# Changing an antibody's contacts with a bacterial dehydratase

A glutamate projects from a helix of the target, a putative bacterial pterin-4-alpha-carbinolamine dehydratase, at a site that mixes acidic and hydrophobic side chains. Every structure and binding effect described here is computed, not measured.

Target: MADLLNAQDIKSWLKKLPNWDHDKKHIERAFEFDDFSQAIEFVNGVAEIAEEDDHHPEIDIRYSKVTLRLSTHSEGGLTDLDFEVAEKIDTLVDE

Starting antibody Fv: VH: QVQLVQSGAEVKKPGASVKVSCKAFGYTFTHYAMHWVRQAPGQGLEWVGWIYLKSGGTNYAQKFQGRVTMTRDTSISTAYMELSRLRSDDTAVYYCARTKPFSPPNYRLDYWGQGTMVTVSS VL: DIQMTQSPSSVSASVGDRVTIACRASQSIDKRLNWYQQRPGKAPQLLIYAADKLRSGVPSRFSGSGSGTDFTLTINSLQPEDFATYYCQQSNSKPWTFGGGTKLEIK

In silico complex, binder last:
Amino acid sequence: MADLLNAQDIKSWLKKLPNWDHDKKHIERAFEFDDFSQAIEFVNGVAEIAEEDDHHPEIDIRYSKVTLRLSTHSEGGLTDLDFEVAEKIDTLVDE
Amino acid sequence: QVQLVQSGAEVKKPGASVKVSCKAFGYTFTHYAMHWVRQAPGQGLEWVGWIYLKSGGTNYAQKFQGRVTMTRDTSISTAYMELSRLRSDDTAVYYCARTKPFSPPNYRLDYWGQGTMVTVSS
Amino acid sequence: DIQMTQSPSSVSASVGDRVTIACRASQSIDKRLNWYQQRPGKAPQLLIYAADKLRSGVPSRFSGSGSGTDFTLTINSLQPEDFATYYCQQSNSKPWTFGGGTKLEIK
């Protein structure tokens, strides 16, 4: 089971994931695509990762824009699981 | 290292079909899209279409719509392109090439297979 | 469809020369332009993407520039291994389209 991260651990993770924004108890990243169909294909890739890890982001789809938010609700904040899923999501797009 | 290895040359008669394979090595196959690009002898490059390797969703150039089918088998990291109702002007080298599918400003074909010659002659 | 026009269709140059190849899109493609090198009998290889980004491992004598409709590939200090055909390619709109190619002959 993953435990809540302290501020130092969060800072260390964010250094590895420069495209993710931290906001109190969650991290998030917005992605822009060429069209809705591509956005849906991306979301399907995210869903596969989330199912494999049994850890699911909040997914907001607005036409060609997808915003993902990660948090560990059962712990009331951020854990290694949030960052590990974010890291895997980043592998779906350009480094 | 990343490598795309294609099936061998094919000789076909007009009206037949051909299925070219492209096996991927050295990376996570389903994180990419696979493109097919052809080159007639002495000519330039022509995009045929792509397939999203995770979902199997496809996009074909309009001139091939109805004649081309792109598929994949994720268990063996292999993409396929089948072209039906072949005619002599389909004679070309057919390449597979990969792209990161979700990088709109940076789309590029970063690794290519060695090519598969398909000759259509009576 | 977005037409990609390359010029010249061929060029002869000596080792050590600077060569510039032009590519024009029929409508704006922002910076969604790639350059490929194809040596005789080989598959194309990516040189430059997003108009001016050099692929890792490509020699620094290669550079790209441009935005919108007009793009250039420049090869500084031409080497014998640069004998090849060069293609530009737009990724802005389906179908993806290539320029007609520029054959570079080394003398």

Binder residues are marked HC (heavy chain) or LC (light chain), and unmarked residues belong to the target. Numbering runs sequentially along each chain. The parent sequence is the best design so far.

## Mutant 1

Q: By your best estimate, do HC asparagine 106 to lysine and LC serine 91 to asparagine strengthen, weaken or preserve binding?

A: They strengthen it, by this estimate. In CDR-H3, HC Lys106 trades a hydrogen bond to Asp94 for one to the Glu95 backbone and rests against both residues. LC position 91 makes no lasting contact either way, but nearby LC Lys94 gains a salt bridge to Asp35. Neither change can be credited alone, and both join the parent sequence.

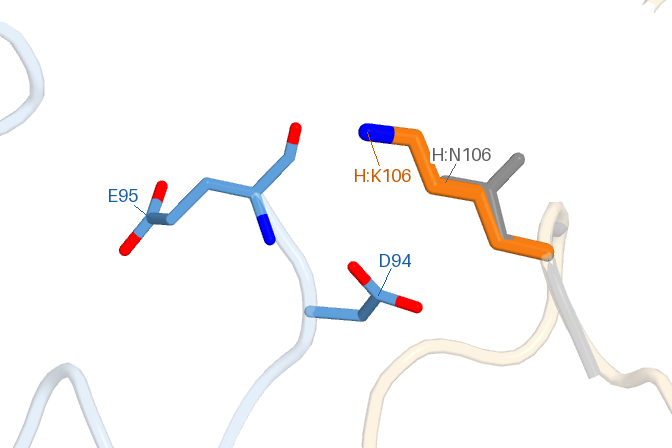
HC asparagine 106 to lysine beside Asp94 and Glu95, with the old side chain gray, the new orange and target residues blue. Here and below, any dashes link polar atoms that lie close in one sampled model; the text counts only contacts that most of the models share.

## Mutant 2

Q: Suppose HC glycine 57 to asparagine and HC proline 104 to leucine are introduced. What happens to binding?

A: It probably weakens. HC Asn57, in CDR-H2, adds a hydrogen bond to Glu41, and HC Leu104 keeps proline's contacts with Phe33 and Asp34, but HC Lys100 loses Val93. Proline's rigid ring may help shape CDR-H3. The parent sequence stays.

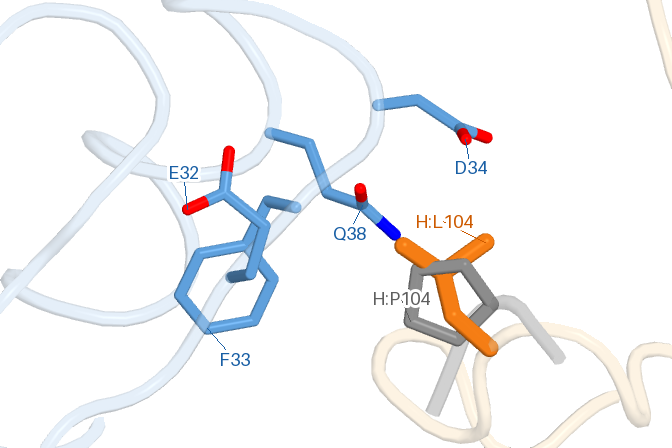
HC proline 104 to leucine beside Phe33 and Asp34.

## Mutant 3

Q: Could HC phenylalanine 102 to leucine with HC serine 103 to alanine weaken the interaction?

A: Yes, likely by a lot. In the parent's CDR-H3, HC Phe102 nestles among Phe33, Gln38, Glu41, Phe42 and Leu92, while HC Ser103 hydrogen-bonds to the Asp94 backbone. The mutant cannot be placed reliably, so a cost from losing the ring or hydroxyl is only an inference. Neither change is kept.

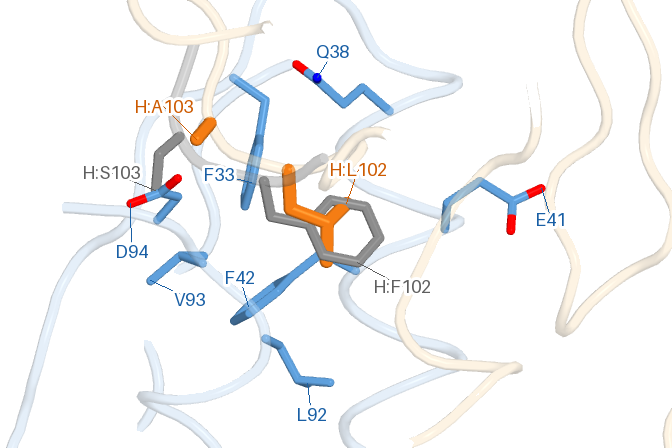
HC phenylalanine 102 to leucine and HC serine 103 to alanine near Phe33, Phe42 and Asp94.

## Mutant 4

Q: Would you estimate that HC histidine 31 to tyrosine with HC lysine 100 to tryptophan strengthens, weakens or preserves binding?

A: It weakens greatly, by this estimate. HC His31, in CDR-H1, only grazes Thr91, whereas HC Lys100 hydrogen-bonds to that residue's backbone and lies along Leu92, Val93 and Asp94. Tryptophan may be too bulky there, although the mutant's binding geometry is uncertain. Both changes are dropped.

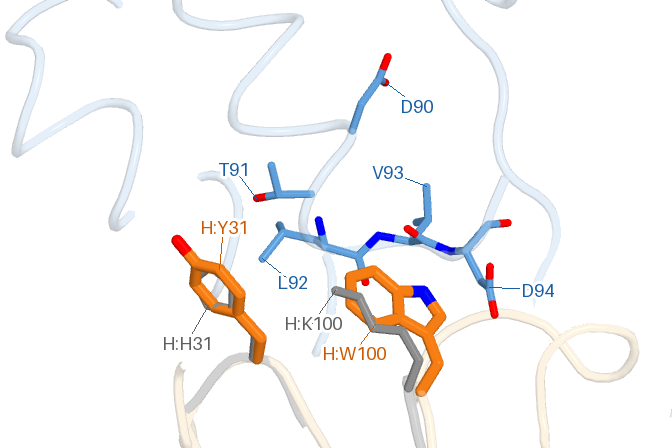
HC lysine 100 to tryptophan and HC histidine 31 to tyrosine, laid onto the parent's pose near Thr91 and Leu92.

## Mutant 5

Q: Suppose the binder takes HC tyrosine 52 to phenylalanine and HC phenylalanine 102 to isoleucine. How does binding respond?

A: It probably weakens sharply, and no dependable complex emerges. HC Tyr52, in CDR-H2, normally leans on Glu41. Losing its hydroxyl may matter, or branched isoleucine may fit poorly where a flat ring meets Phe33 and Phe42. The parent sequence stands.

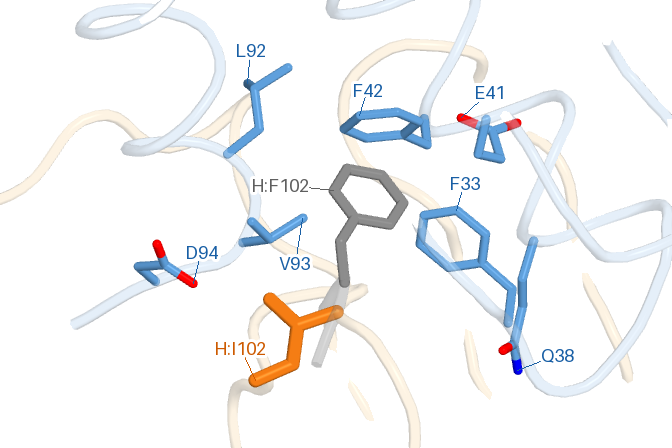
HC phenylalanine 102 to isoleucine near Phe33, Phe42 and Leu92.

## Mutant 6

Q: Could HC serine 55 to alanine with HC phenylalanine 102 to tyrosine weaken the interaction?

A: Yes, it likely weakens severely. Alanine removes the CDR-H2 hydroxyl that bonds to Glu41, while tyrosine brings a hydroxyl to a largely hydrophobic patch. Either could be costly, and the mutant's placement is too uncertain to tell. Neither is kept.

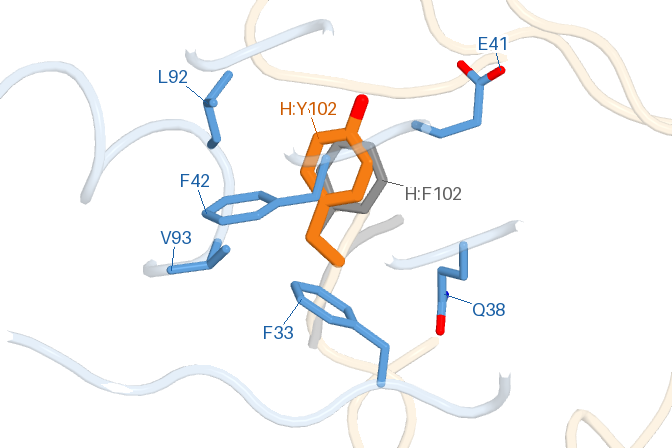
HC phenylalanine 102 to tyrosine near Phe33, Phe42 and Leu92.

## Mutant 7

Q: What is your best estimate for HC lysine 54 to arginine: stronger, weaker or preserved binding?

A: Stronger, by this estimate. In CDR-H2, the lysine forms a salt bridge with Glu48. Arginine pairs with Glu41 instead, hydrogen-bonds to its backbone and lies along Asn44, Gly45 and Glu48. Its longer reach and broad guanidinium group seem to engage more of the helix. The change joins the parent sequence.

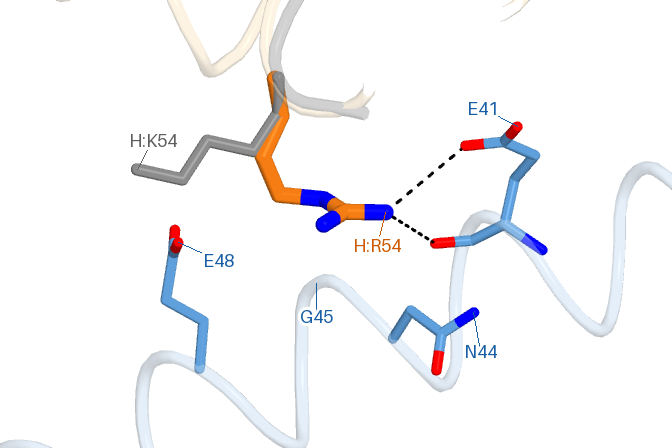
HC lysine 54 to arginine beside Glu41, Asn44, Gly45 and Glu48.

## Mutant 8

Q: Suppose HC tyrosine 52 to histidine is introduced. What happens to binding?

A: It probably falls steeply. The smaller, more polar ring may fail to reproduce tyrosine's packing against Glu41, though there is no trustworthy model of the new contacts. Tyrosine stays.

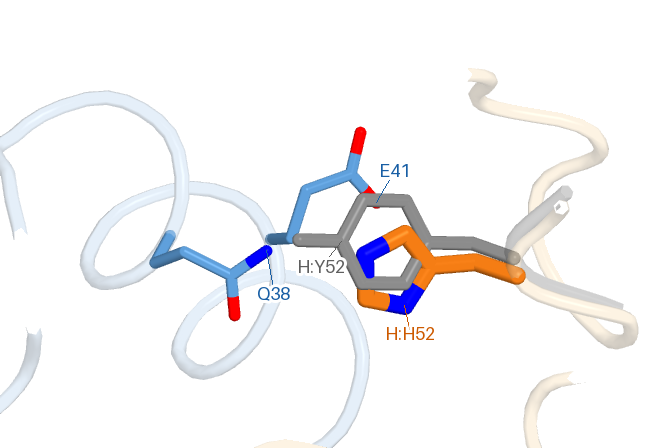
HC tyrosine 52 to histidine beside Gln38 and Glu41.

## Mutant 9

Q: Could HC proline 104 to serine with LC aspartate 52 to serine weaken the interaction?

A: Yes, likely by a wide margin. HC Ser104 leaves Phe33 and Asp34 and merely brushes Val93. HC Lys106 and HC Tyr107 pick up Asp34, but HC Arg54 loses Glu41 and Asn44. LC position 52, in CDR-L2, has no stable contact either way, so a loosened CDR-H3 is a plausible explanation. Both changes are discarded.

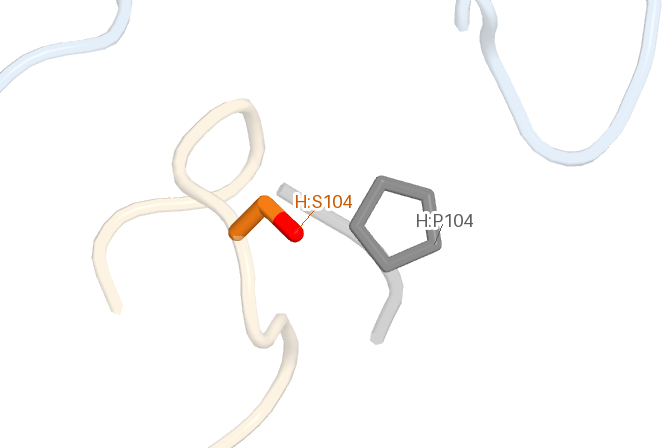
HC proline 104 to serine, with the old binder laid onto the new pose.

## Mutant 10

Q: By your estimate, do HC tyrosine 52 to phenylalanine and HC lysine 100 to arginine strengthen, weaken or preserve binding?

A: They weaken it, by this estimate. HC Phe52 still meets Glu41. HC Arg100 keeps the Thr91 backbone bond but loses Leu92 and Val93, while HC Arg54 releases Glu41 and Asn44. Even conservative changes can apparently unsettle other contacts. The parent sequence remains.

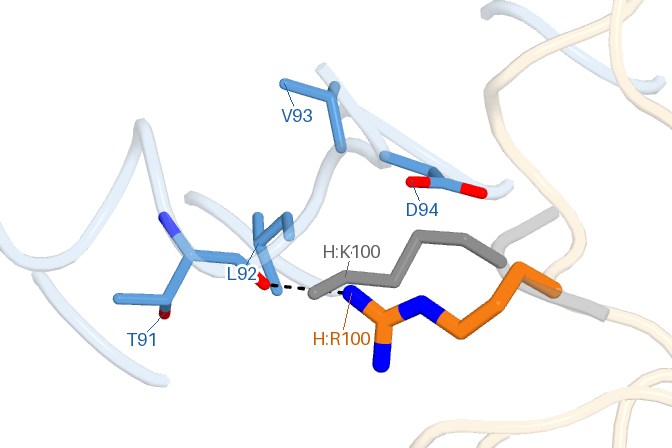
HC lysine 100 to arginine beside Thr91, Leu92, Val93 and Asp94.

## Mutant 11

Q: Suppose HC arginine 54 to glutamine accompanies HC glycine 57 to histidine. What becomes of binding?

A: It probably weakens. Neutral HC Gln54 cannot form a salt bridge and touches only Glu48, and HC Lys100 slips off Asp94. HC His57 settles against Glu41, apparently without making up the difference. Neither change is kept.

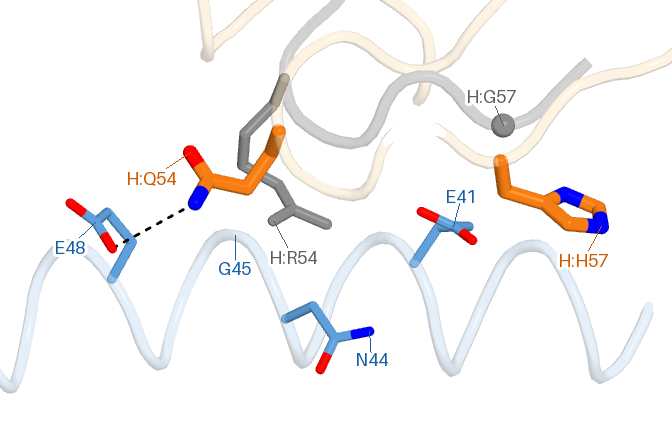
HC arginine 54 to glutamine and HC glycine 57 to histidine near Glu41 and Glu48.

## Mutant 12

Q: Could HC serine 55 to arginine with HC tyrosine 107 to arginine weaken the interaction?

A: Yes, it likely weakens greatly. In the parent, HC Ser55 hydrogen-bonds to Glu41 and HC Tyr107 to Gln38, while the mutant finds no convincing arrangement. Even on an acidic surface, added positive charge seems a poor substitute for fit. Both changes are dropped.

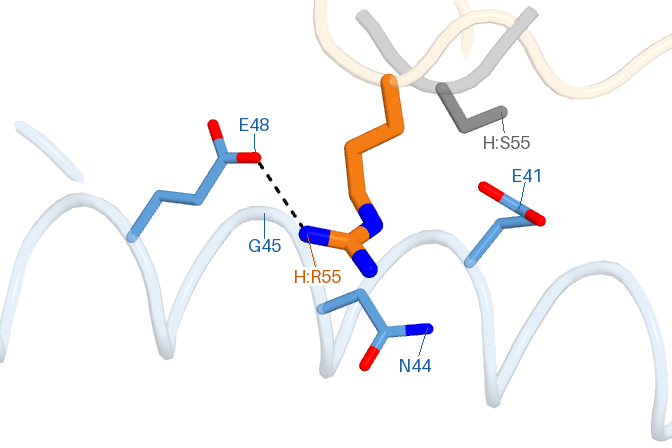
HC serine 55 to arginine near Glu41 and Glu48.

## Mutant 13

Q: Would you estimate that HC histidine 31 to valine with HC lysine 106 to glutamate strengthens, weakens or preserves binding?

A: It strengthens, by this estimate. HC Val31 only skims Thr91, giving up histidine's hydrogen bond there and its Leu92 contact, and HC Glu106 loses the Glu95 backbone bond. Elsewhere, HC Tyr107 gains a hydrogen bond and packing with Asp34. HC Lys100 exchanges packing against Val93 and Asp94 for a bond to the Asp94 backbone, which HC Ser103 releases. These mixed shifts do not clearly explain the gain. Both changes join the parent sequence.

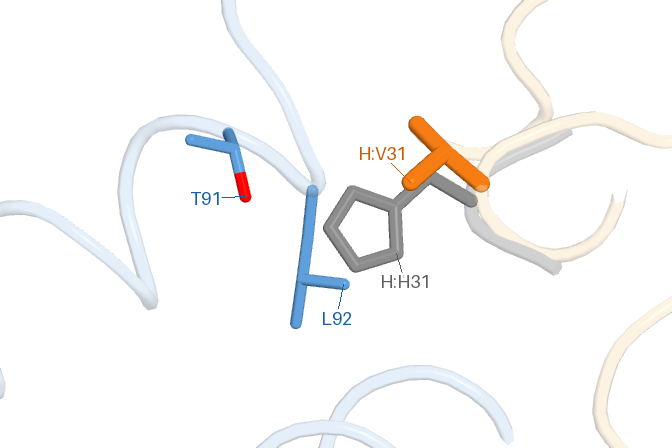
HC histidine 31 to valine beside Thr91 and Leu92.

## Mutant 14

Q: Suppose HC arginine 54 to tyrosine is introduced. How does binding fare?

A: It probably weakens a great deal. Tyrosine lies against Gly45, Glu48, Ile49 and Leu92, and HC Val31 gains packing with Thr91 and Leu92, but arginine's bonds to Glu41 vanish. Extra packing apparently cannot replace them. Arginine stays.

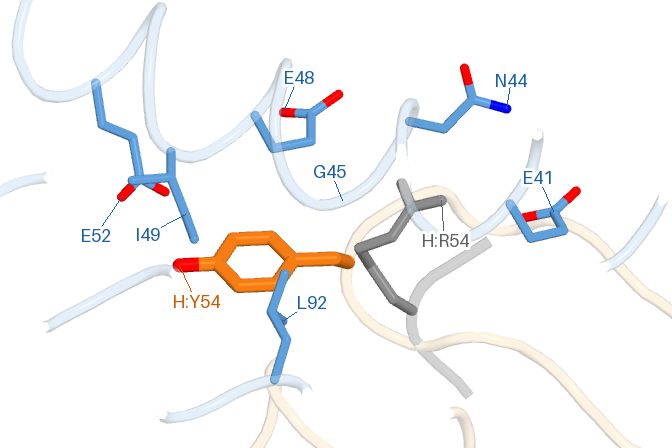
HC arginine 54 to tyrosine near Glu41, Glu48, Ile49 and Leu92.

## Mutant 15

Q: Could HC serine 55 to tyrosine weaken the interaction?

A: Yes, likely severely. Tyrosine meets Asn44 and Gly45 and hydrogen-bonds to Glu48 and the Gly45 backbone. However, serine's Glu41 bond disappears, and HC Arg54 loses Glu41 and Asn44, suggesting that the large ring displaces its neighbor. Serine stays.

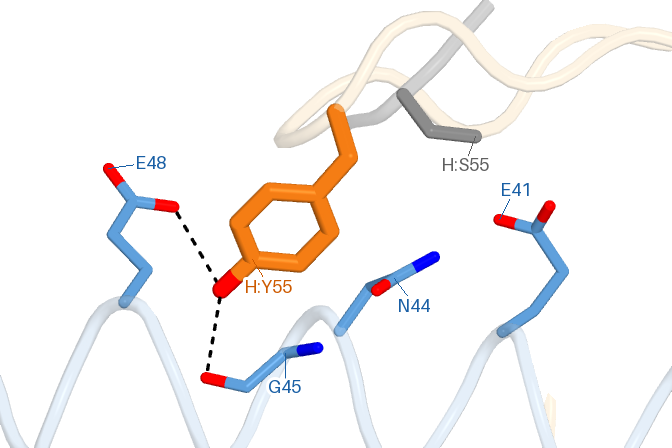
HC serine 55 to tyrosine beside Glu41, Asn44, Gly45 and Glu48.

## Mutant 16

Q: By your best estimate, do HC arginine 108 to lysine and LC arginine 32 to lysine strengthen, weaken or preserve binding?

A: They weaken it, by this estimate. In CDR-H3, HC Lys108 keeps the Glu95 salt bridge but loses the packing. In CDR-L1, LC Lys32 loses the Asp34 salt bridge. Lysine preserves charge but may lack arginine's reach. Neither change is kept.

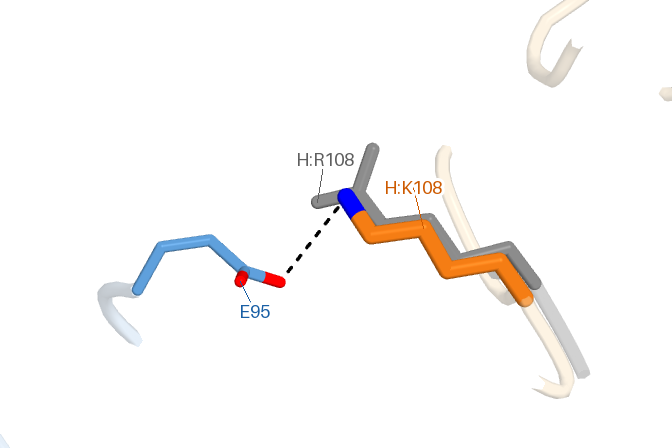
HC arginine 108 to lysine beside Glu95.

## What the target wants

Mutant 13 is the best design, predicted to bind far better than the start, with a confidently modelled interface. It carries HC Val31, HC Arg54, HC Glu106 and LC Asn91.

Final sequence: VH: QVQLVQSGAEVKKPGASVKVSCKAFGYTFTVYAMHWVRQAPGQGLEWVGWIYLRSGGTNYAQKFQGRVTMTRDTSISTAYMELSRLRSDDTAVYYCARTKPFSPPEYRLDYWGQGTMVTVSS VL: DIQMTQSPSSVSASVGDRVTIACRASQSIDKRLNWYQQRPGKAPQLLIYAADKLRSGVPSRFSGSGSGTDFTLTINSLQPEDFATYYCQQNNSKPWTFGGGTKLEIK

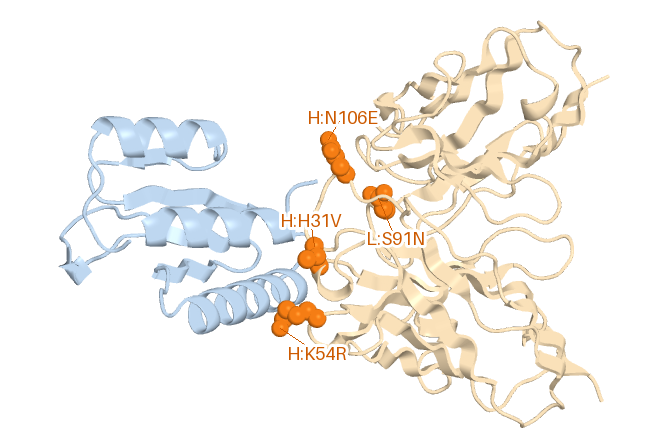
The final complex, with the target pale blue, the binder pale orange and side chains that differ from the start as orange spheres.

Around Glu41, the predictions favor arginine at HC 54, a small hydrogen-bonding serine at HC 55 and tyrosine at HC 52. Single changes support each preference.

The remaining evidence comes from paired changes. It favors HC Phe102 against Phe33, Phe42 and Leu92, rigid HC Pro104 beside Phe33, slender HC Lys100 at the Thr91 and Asp94 backbone, and HC Tyr107 bonding to Asp34 and Gln38. The acidic loops take salt bridges, with HC Arg108 at Glu95, LC Arg32 at Asp34 and LC Lys94 at Asp35.

The predictions discourage replacing HC Phe102, adding bulk at HC 55 or HC 100, adding positive charge regardless of fit, and gaining contacts at the expense of the bonds to Glu41.